Fitting a nanobody to a charged face of a putative quinol monooxygenase

The site on this putative quinol monooxygenase from Zooshikella poses a mixed chemical problem. Glutamates and lysines surround exposed leucines and isoleucines, spread over helices, strands and loops. Covering the hydrophobic side chains is generally favorable, but any charged group that loses its water along the way needs a polar partner in return.

The target sequence: MKNIIVIAKVESLPEHLEYIQSELLKLVTASRQDTGVIKYDLHQNINNPCQFVFYEIWESEALLEEHEKQEHLKAFIKNTEQKLKSIEIEKLHKVEA

The starting binder, a 116-residue nanobody: EVQLQASGGGLVQAGGSLRLSCAASRSRFIFLAMGWYRQAPGKQRELVASISLSGSTKYPDSVKGRFAISRDNAENTVYLQMNSLKPEDTAVYYCNTIDASGDEFWGQGTQVTVSS

Folding the sequences together gives this model.
Amino acid sequence: MKNIIVIAKVESLPEHLEYIQSELLKLVTASRQDTGVIKYDLHQNINNPCQFVFYEIWESEALLEEHEKQEHLKAFIKNTEQKLKSIEIEKLHKVEA
Amino acid sequence: EVQLQASGGGLVQAGGSLRLSCAASRSRFIFLAMGWYRQAPGKQRELVASISLSGSTKYPDSVKGRFAISRDNAENTVYLQMNSLKPEDTAVYYCNTIDASGDEFWGQGTQVTVSS
């Protein structure tokens, strides 16, 4: 049973940067309470402040799938989808020696 | 309103491959789920593949291992790679999407015909 690493990249349209950052922080706060979350951290690209990256660790894919059904995630998407340039999500396993 | 445009269907011999694509209208909607269904004449529409925003997939046993769904979030496009096609796969294939409100949107369909 392996933890699931998620890299989620979210880019704001420039005119919506302050709003999008506020919504991202609310998502962090709510998502850290979801069952199965080990880590849920938000980062901002040093060279492009409109680009943000979530680094997430989940106990299982099933618990990640439950996170995707939560109202705070759905609300985030509804509130932001017309103000984002892009969203990209990768699910990873850690490669161990 | 979201408009879905499916393409890539056609006639292929058994054992062959096809790749379907379905693009949502140019909107900034982010879909929680995208999928493919099929309907053969005289039969009910059935799920062929679904994919979540994070890339989790589901397939019925009838296509598992032969079909692969993928999505491109930047282009709001969902794909279906169909390999090892059989005459039983002959159907109209429809794409659908589900948004954050739970609303479903459907494409018009693309015909896939597999000859023996």
């Amino acid at each position: 049973m392996k933890n699931i690493i998620v890299i989620a990249k979210v880019e704001s349209l420039p005119e919506h940067l302050e709003y999008i950052q506020s919504e991202l922080l609310k998502l962090v706060t709510a998502s850290r309470q979801d069952t199965g979350v080990i880590k849920y951290d938000l980062h901002q690209n040093i060279n492009n402040p409109c680009q943000f990256v979530f680094y997430e660790i989940w106990e299982s894919e099933a618990l990640l799938e439950e996170h995707e059904k939560q109202e705070h995630l759905k609300a985030f998407i509804k509130n932001t989808e017309q103000k984002l340039k892009s969203i990209e999500i990768e699910k990873l396993h850690k490669v161990e020696a | 309103e979201v408009q879905l445009q499916a393409s890539g269907g056609g006639l292929v011999q058994a054992g062959g491959s096809l790749r379907l694509s379905c693009a949502a209208s140019r909107s900034r909607f982010i879909f929680l789920a995208m999928g493919w269904y099929r309907q053969a004449p005289g039969k009910q529409r059935e799920l062929v593949a679904s994919i979540s925003l994070s890339g989790s997939t589901k397939y019925p046993d009838s296509v598992k291992g032969r079909f692969a769904i993928s999505r491109d979030n930047a282009e709001n496009t969902v794909y279906l790679q169909m390999n090892s096609l059989k005459p039983e796969d002959t159907a109209v294939y429809y794409c659908n999407t589900i948004d954050a409100s739970g609303d479903e949107f459907w494409g018009q369909g693309t015909q896939v015909t597999v000859s023996s």

Residues are numbered sequentially along each chain, without an antibody numbering scheme. All structures and binding effects here are computed, and none is measured.

At the start, the binder's CDR1 loop lies against target L13, K74, I77, E81, Q82 and I87. Serines in CDR2 hydrogen-bond to target E61, E65, E68 and K91, while binder L53 meets target I89. In CDR3, binder A100 rests on target I77 and K78. Each mutant is built on and compared with the template, the best design so far, and every change is in the binder.

1. F29Y+L32G+S101R makes predicted binding far weaker. In the template, binder F29 lies against target E81, L32 against target K74, and S101 just grazes target K78. The mutant has no reliable placement on the target, so its contacts are unknown. Stripping away the leucine side chain or bringing arginine near a lysine could each be costly.

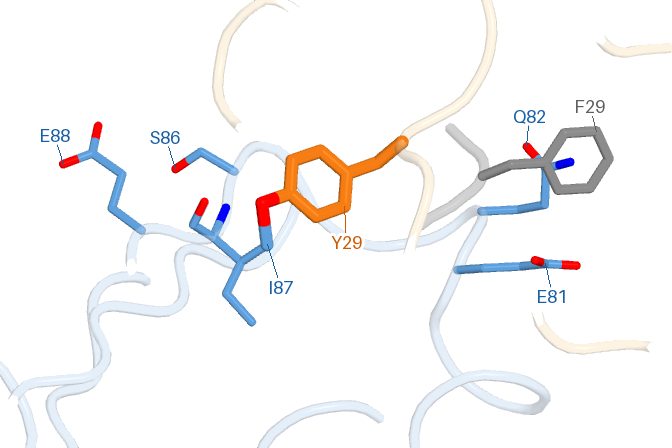
F29Y near target E81, Q82 and I87, with the old side chain in gray, the new one in orange and target residues in blue. The close-ups each come from a single predicted structure, whose polar contacts are dashed; the text follows the consensus of the predictions, so the two can differ.

2. With F29R+L32F+S56G, predicted affinity is far lower, and no dependable complex emerges. Binder S56 hydrogen-bonds to target E61, E65 and K91, using a hydroxyl that can both donate and accept. Glycine has no such group. That is a plausible loss, although the two CDR1 changes may matter as much.

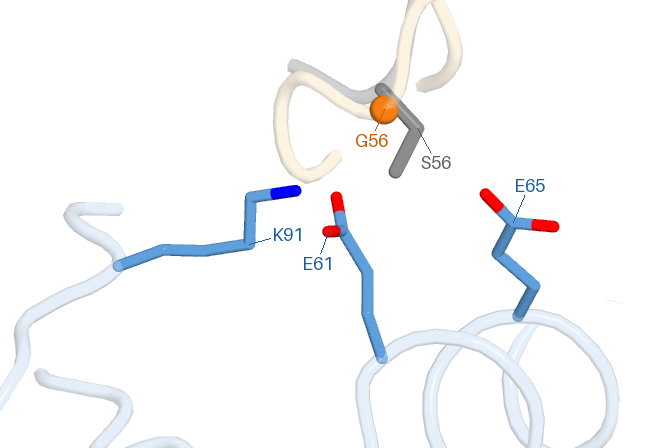
S56G with target E61, E65 and K91.

3. R28V+I30M+L32F also gives much weaker predicted binding. Binder R28 normally reaches target L13 and Q82, while I30 nestles among target I77, E81 and I87 and hydrogen-bonds to E81 through its backbone. Shortening one, reshaping the other and adding a ring at 32 may spoil the fit of CDR1, but the mutant's position is too uncertain to tell.

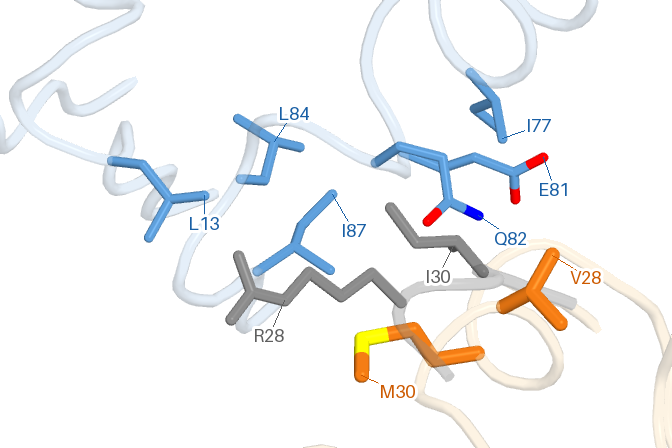
I30M and R28V laid onto the template's pose, with target L13, I77, E81, Q82 and I87.

4. S52Y alone lowers predicted affinity sharply. The hydrogen bond from binder S52 to target E68 gives way to a glancing contact, and binder S56 no longer sits snugly against target E65. Tyrosine has a hydroxyl too, but at the far end of a large ring, which probably overshoots the glutamate and disturbs the neighboring fit.

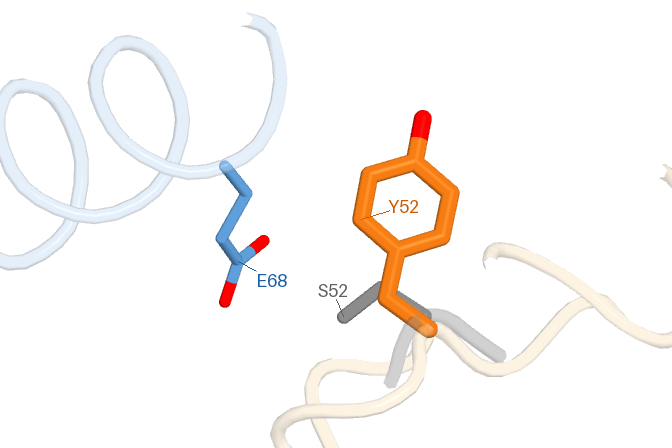
S52Y beside target E68.

5. L32M+A33E+G55S leaves predicted binding about the same, and the template stays. Binder M32 lies against target I77, where leucine lay against K74. Position 33 makes no lasting contact as either alanine or glutamate, and 55 only brushes target K91 before and after. A flexible hydrophobic residue appears acceptable at 32.

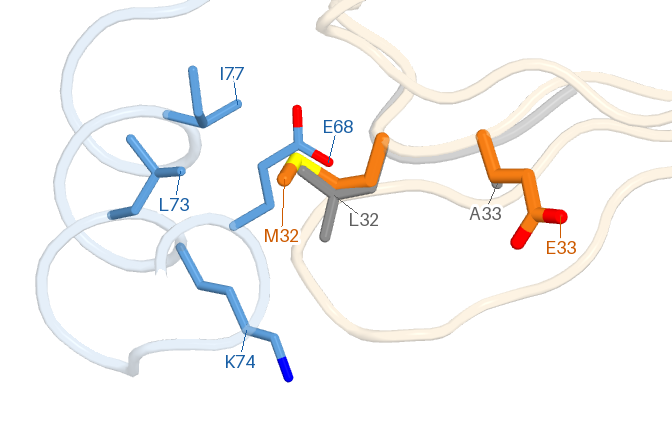
L32M and A33E with target E68, L73, K74 and I77.

6. For F29Y+L32Q+S56T, predicted affinity is far lower, with no trustworthy binding geometry. Threonine retains the hydroxyl that binder S56 offers to target E61, E65 and K91. Glutamine makes position 32 polar beside target K74 and I77, and tyrosine adds a hydroxyl to the ring by target E81. Their separate effects cannot be told apart here.

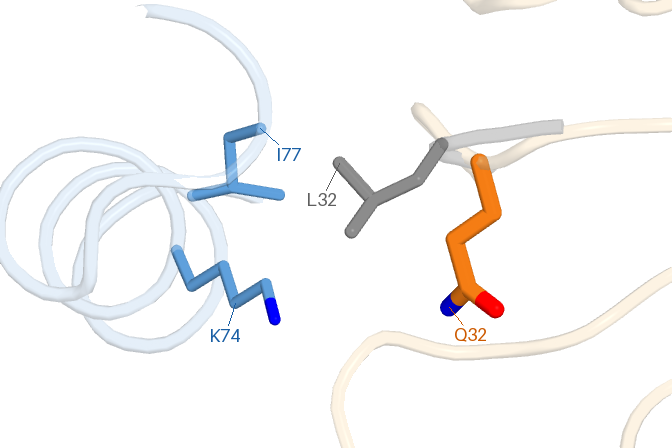
L32Q laid onto the template's pose, near target K74 and I77.

7. G102D raises predicted affinity, and this mutant becomes the template. The CDR3 glycine has no persistent contact with the target, whereas aspartate forms a salt bridge with target K74. As the only change, it earns the credit, most likely by pairing with a nearby charge without giving up an existing side-chain contact.

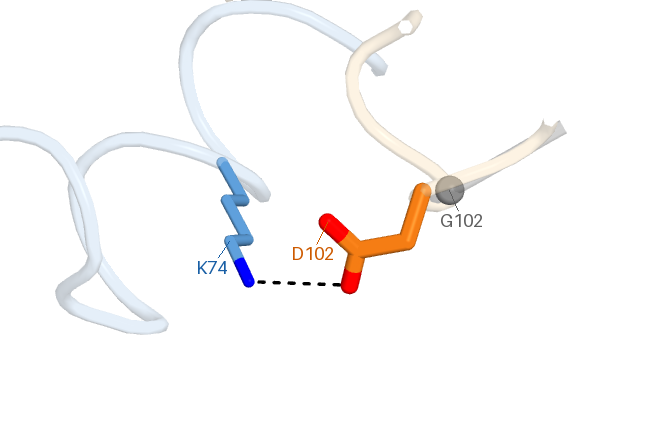
G102D and target K74.

8. Predicted binding is far weaker for R28H+L32F+L53G, which finds no convincing position on the target. Glycine removes the leucine that covers target I89, and histidine has less reach than the arginine lying against target L13 and Q82. L32F has now appeared in three mutants with this outcome, which makes the rigid ring suspect, although it has never come alone.

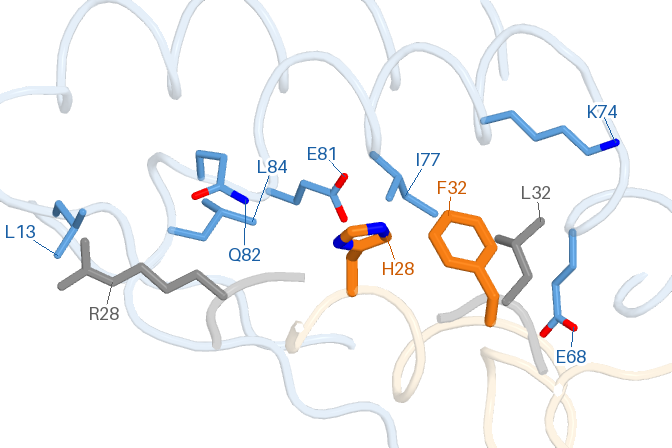
R28H and L32F laid onto the template's pose, with target L13, K74, I77 and Q82.

9. S54M+S56K+A100W brings a large drop in predicted affinity. Binder S54 hydrogen-bonds to target E68 through both backbone and side chain, S56 bonds to target E61 and K91, and A100 fits against target I77 and K78. All three small residues become long or bulky, and two hydroxyls disappear. Crowding is a reasonable guess, but there is no reliable complex to confirm it.

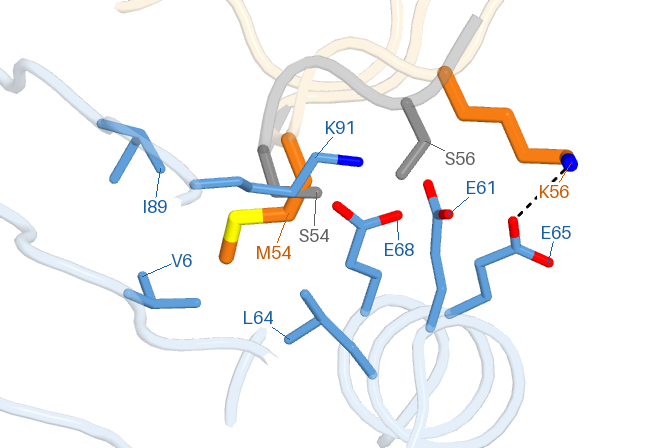
S54M and S56K among target E61, E65, E68 and K91.

10. F29W+S52G+G55A has lower predicted affinity than the template. Binder W29 still lies against target E81, and A55 skims target K91 as glycine did. The clear loss is at 52, where glycine gives up the hydrogen bond to target E68. Taken with S52Y, this suggests that the position needs a hydroxyl on a short side chain.

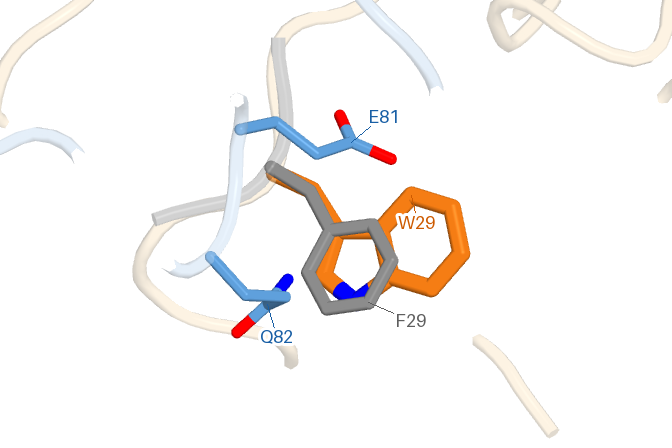
F29W with target E81 and Q82.

11. With R28K+F29T+S56T, predicted binding is stronger, and all three changes enter the template. Binder K28 leaves target L13, stays against Q82 and gains a hydrogen bond to the backbone of target L84. T29 only grazes target E81 and Q82, so an aromatic ring is evidently dispensable there. T56 keeps serine's bonds to target E61 and K91 and its contact with E65. The new backbone bond may help, though no change is isolated, and S56T now looks an unlikely sole cause of the drop in mutant 6.

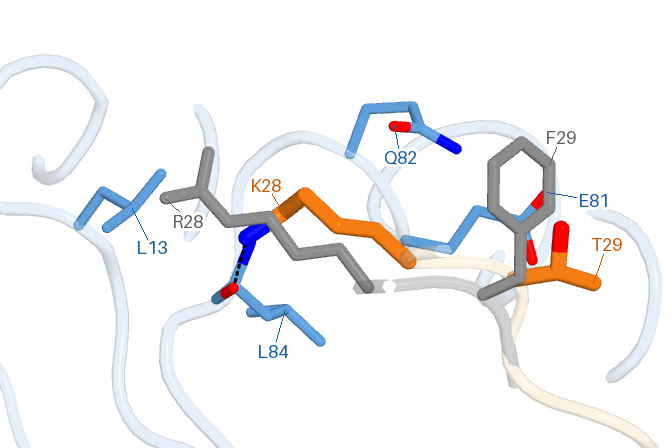
R28K and F29T with target L13, E81, Q82 and L84.

12. G55R makes little difference to predicted affinity and is not kept. Where glycine hardly reaches target K91, arginine forms a salt bridge with target E88 and a hydrogen bond to the backbone of target I89. These contacts do not explain the flat result. Immobilizing and desolvating a long charged side chain may cost as much as they return.

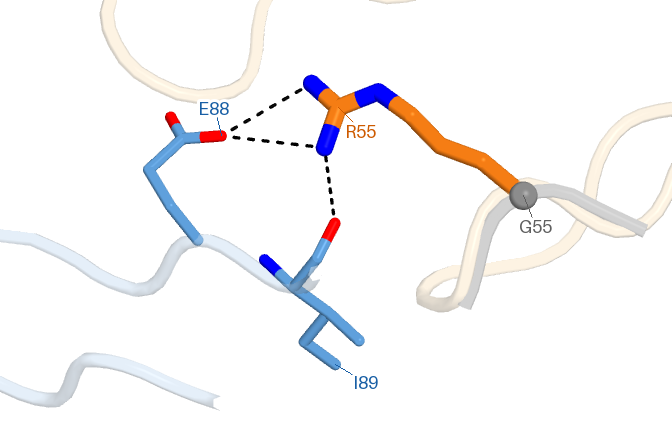
G55R with target E88 and I89.

13. L32M+K58H+I98V gives higher predicted affinity and becomes the template. Binder M32 trades leucine's contact with target K74 for the hydrophobic pair L73 and I77. H58 lies against target E65 and hydrogen-bonds to it, where lysine had no stable contact. Position 98 stays off the target, and binder L53 gains a backbone hydrogen bond to target E68. Since L32M was also in the neutral mutant 5, histidine is an appealing explanation, but the gain belongs to the set.

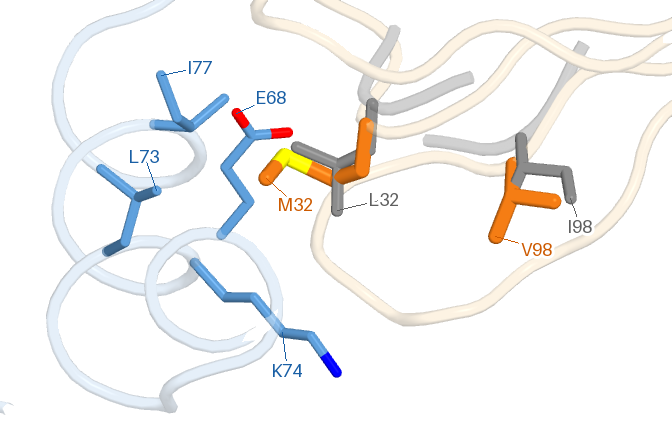
L32M and I98V with target E68, L73, K74 and I77.

14. M32Q+L53R+T56E weakens predicted binding greatly and leaves the mutant without a credible pose. Binder M32 and L53 together cover target L73, I77 and I89, so the changes put polar and charged groups over hydrophobic surface. Glutamate at 56 also brings a negative charge to where threonine meets target E61 and E65. Any of these mismatches could contribute.

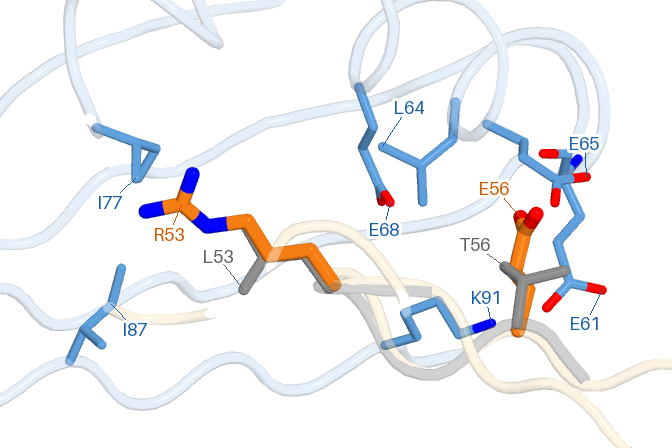
T56E and L53R laid onto the template's pose, with target E61, E65, E68, I77 and K91.

15. Predicted affinity falls a long way with I30V+A100D+S101T, and the complex is too uncertain to read. Valine trims the side chain that contacts target I77, E81 and I87, while threonine alters a marginal contact with target K78. Binder A100 sits against target K74, I77 and K78. The lysines might seem to invite aspartate, but its charge could end up pressed against the isoleucine.

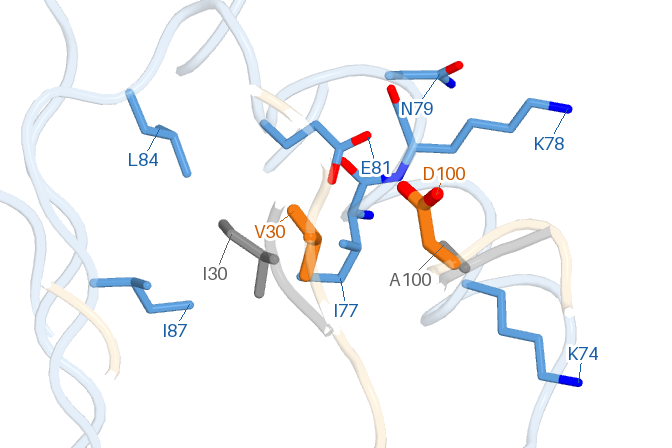
I30V and A100D laid onto the template's pose, with target K74, I77, K78, E81 and I87.

16. L53F+A100D+S101Q likewise has far lower predicted affinity and no well-defined placement. Phenylalanine enlarges the residue over target I77 and I89, and glutamine lengthens the one near target K78. A100D is shared with the previous mutant, which strengthens the suspicion that a charge fits poorly there, without proving it.

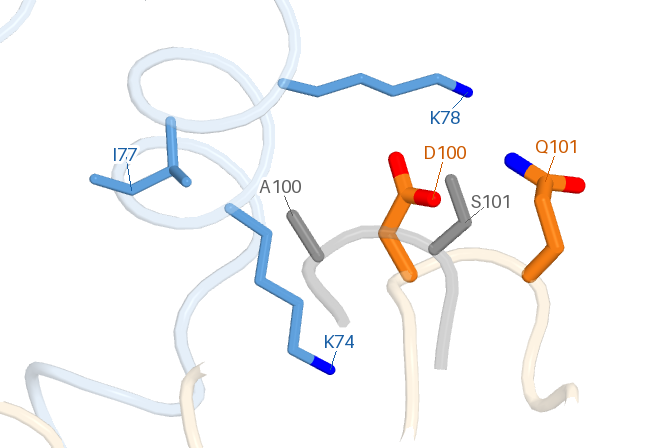
A100D and S101Q laid onto the template's pose, with target K74, I77 and K78.

17. K28N+L53F+A100S yields weaker predicted binding. Binder N28 hydrogen-bonds to target Q82 but loses the bond to the L84 backbone, perhaps for lack of reach. F53 preserves leucine's contacts and also leans on target E68, while S100 meets the same target residues as alanine. The lost backbone bond, a tight fit for the ring or added polarity beside target I77 could each account for the decline.

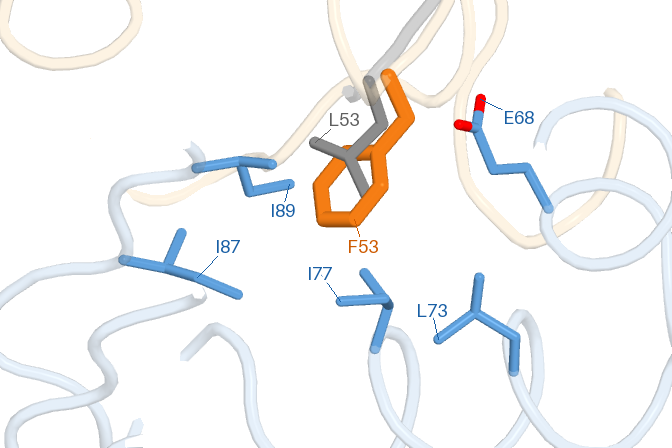
L53F among target E68, L73, I77, I87 and I89.

18. For K28R+T57A+S101D, predicted affinity is essentially unchanged, so the template stands. Binder R28 reproduces lysine's contact with target Q82 and its bond to the L84 backbone, and position 57 remains out of contact. D101 turns a faint contact with target K78 into a close one with a salt bridge. The contacts do not show why this brings no net gain.

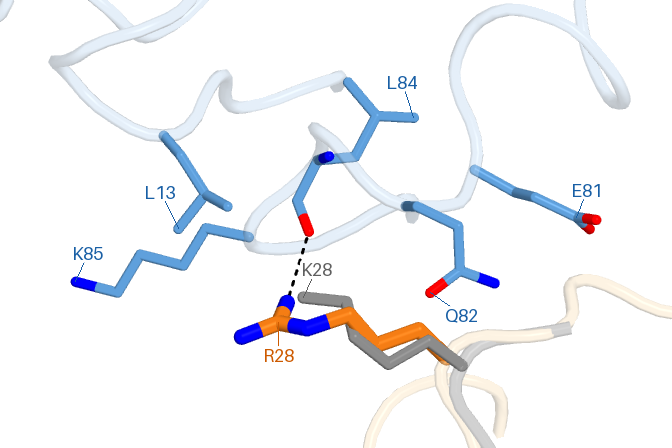
K28R with target L13, Q82 and L84.

The best design overall is mutant 13, which carries R28K+F29T+L32M+S56T+K58H+I98V+G102D. Its predicted binding is far stronger than that of the starting nanobody, and its interface is modelled with confidence.

Its sequence: EVQLQASGGGLVQAGGSLRLSCAASRSKTIFMAMGWYRQAPGKQRELVASISLSGTTHYPDSVKGRFAISRDNAENTVYLQMNSLKPEDTAVYYCNTVDASDDEFWGQGTQVTVSS

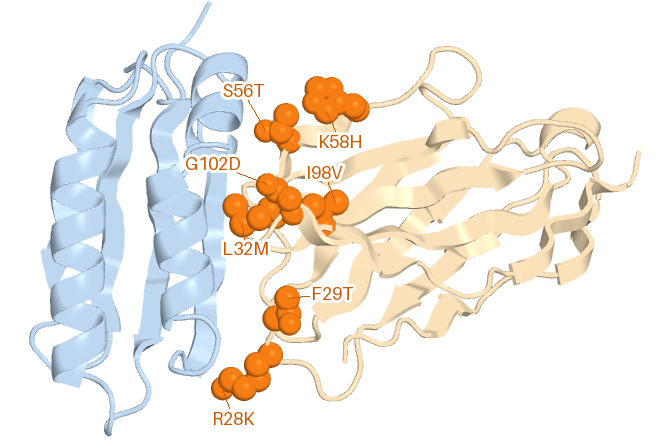
The whole final complex, with the target in pale blue, the binder in pale orange and side chains that differ from the start as orange spheres.

The predictions favor a binder that covers this target's hydrophobic center with aliphatic side chains. Binder I30, M32, L53 and A100 all converge on target I77, and between them also reach L73, I87 and I89. Leucine or methionine suits position 32, and alanine suits 100.

Against the target's glutamates, the predictions favor compact hydrogen-bonding groups in CDR2: serines at 52 and 54 for E68, threonine or serine at 56 for E61 and K91, and histidine at 58 for E65. At the edges they favor lysine or arginine at binder 28, long enough to reach the backbone of target L84, and aspartate at 102 to pair with target K74. Binder 29 can be as small as threonine.

The clearest thing to avoid is replacing binder S52 with a bulky residue. Mutants with glycine, phenylalanine or glutamine at 32, glycine or a charge at 53 or 56, or tryptophan or aspartate at 100 also have far lower predicted affinity, though each of those changes came with others. Extra salt bridges need to be judged individually: the one from binder 102 improves predicted binding, while mutants that add one from 55 or 101 only match the template.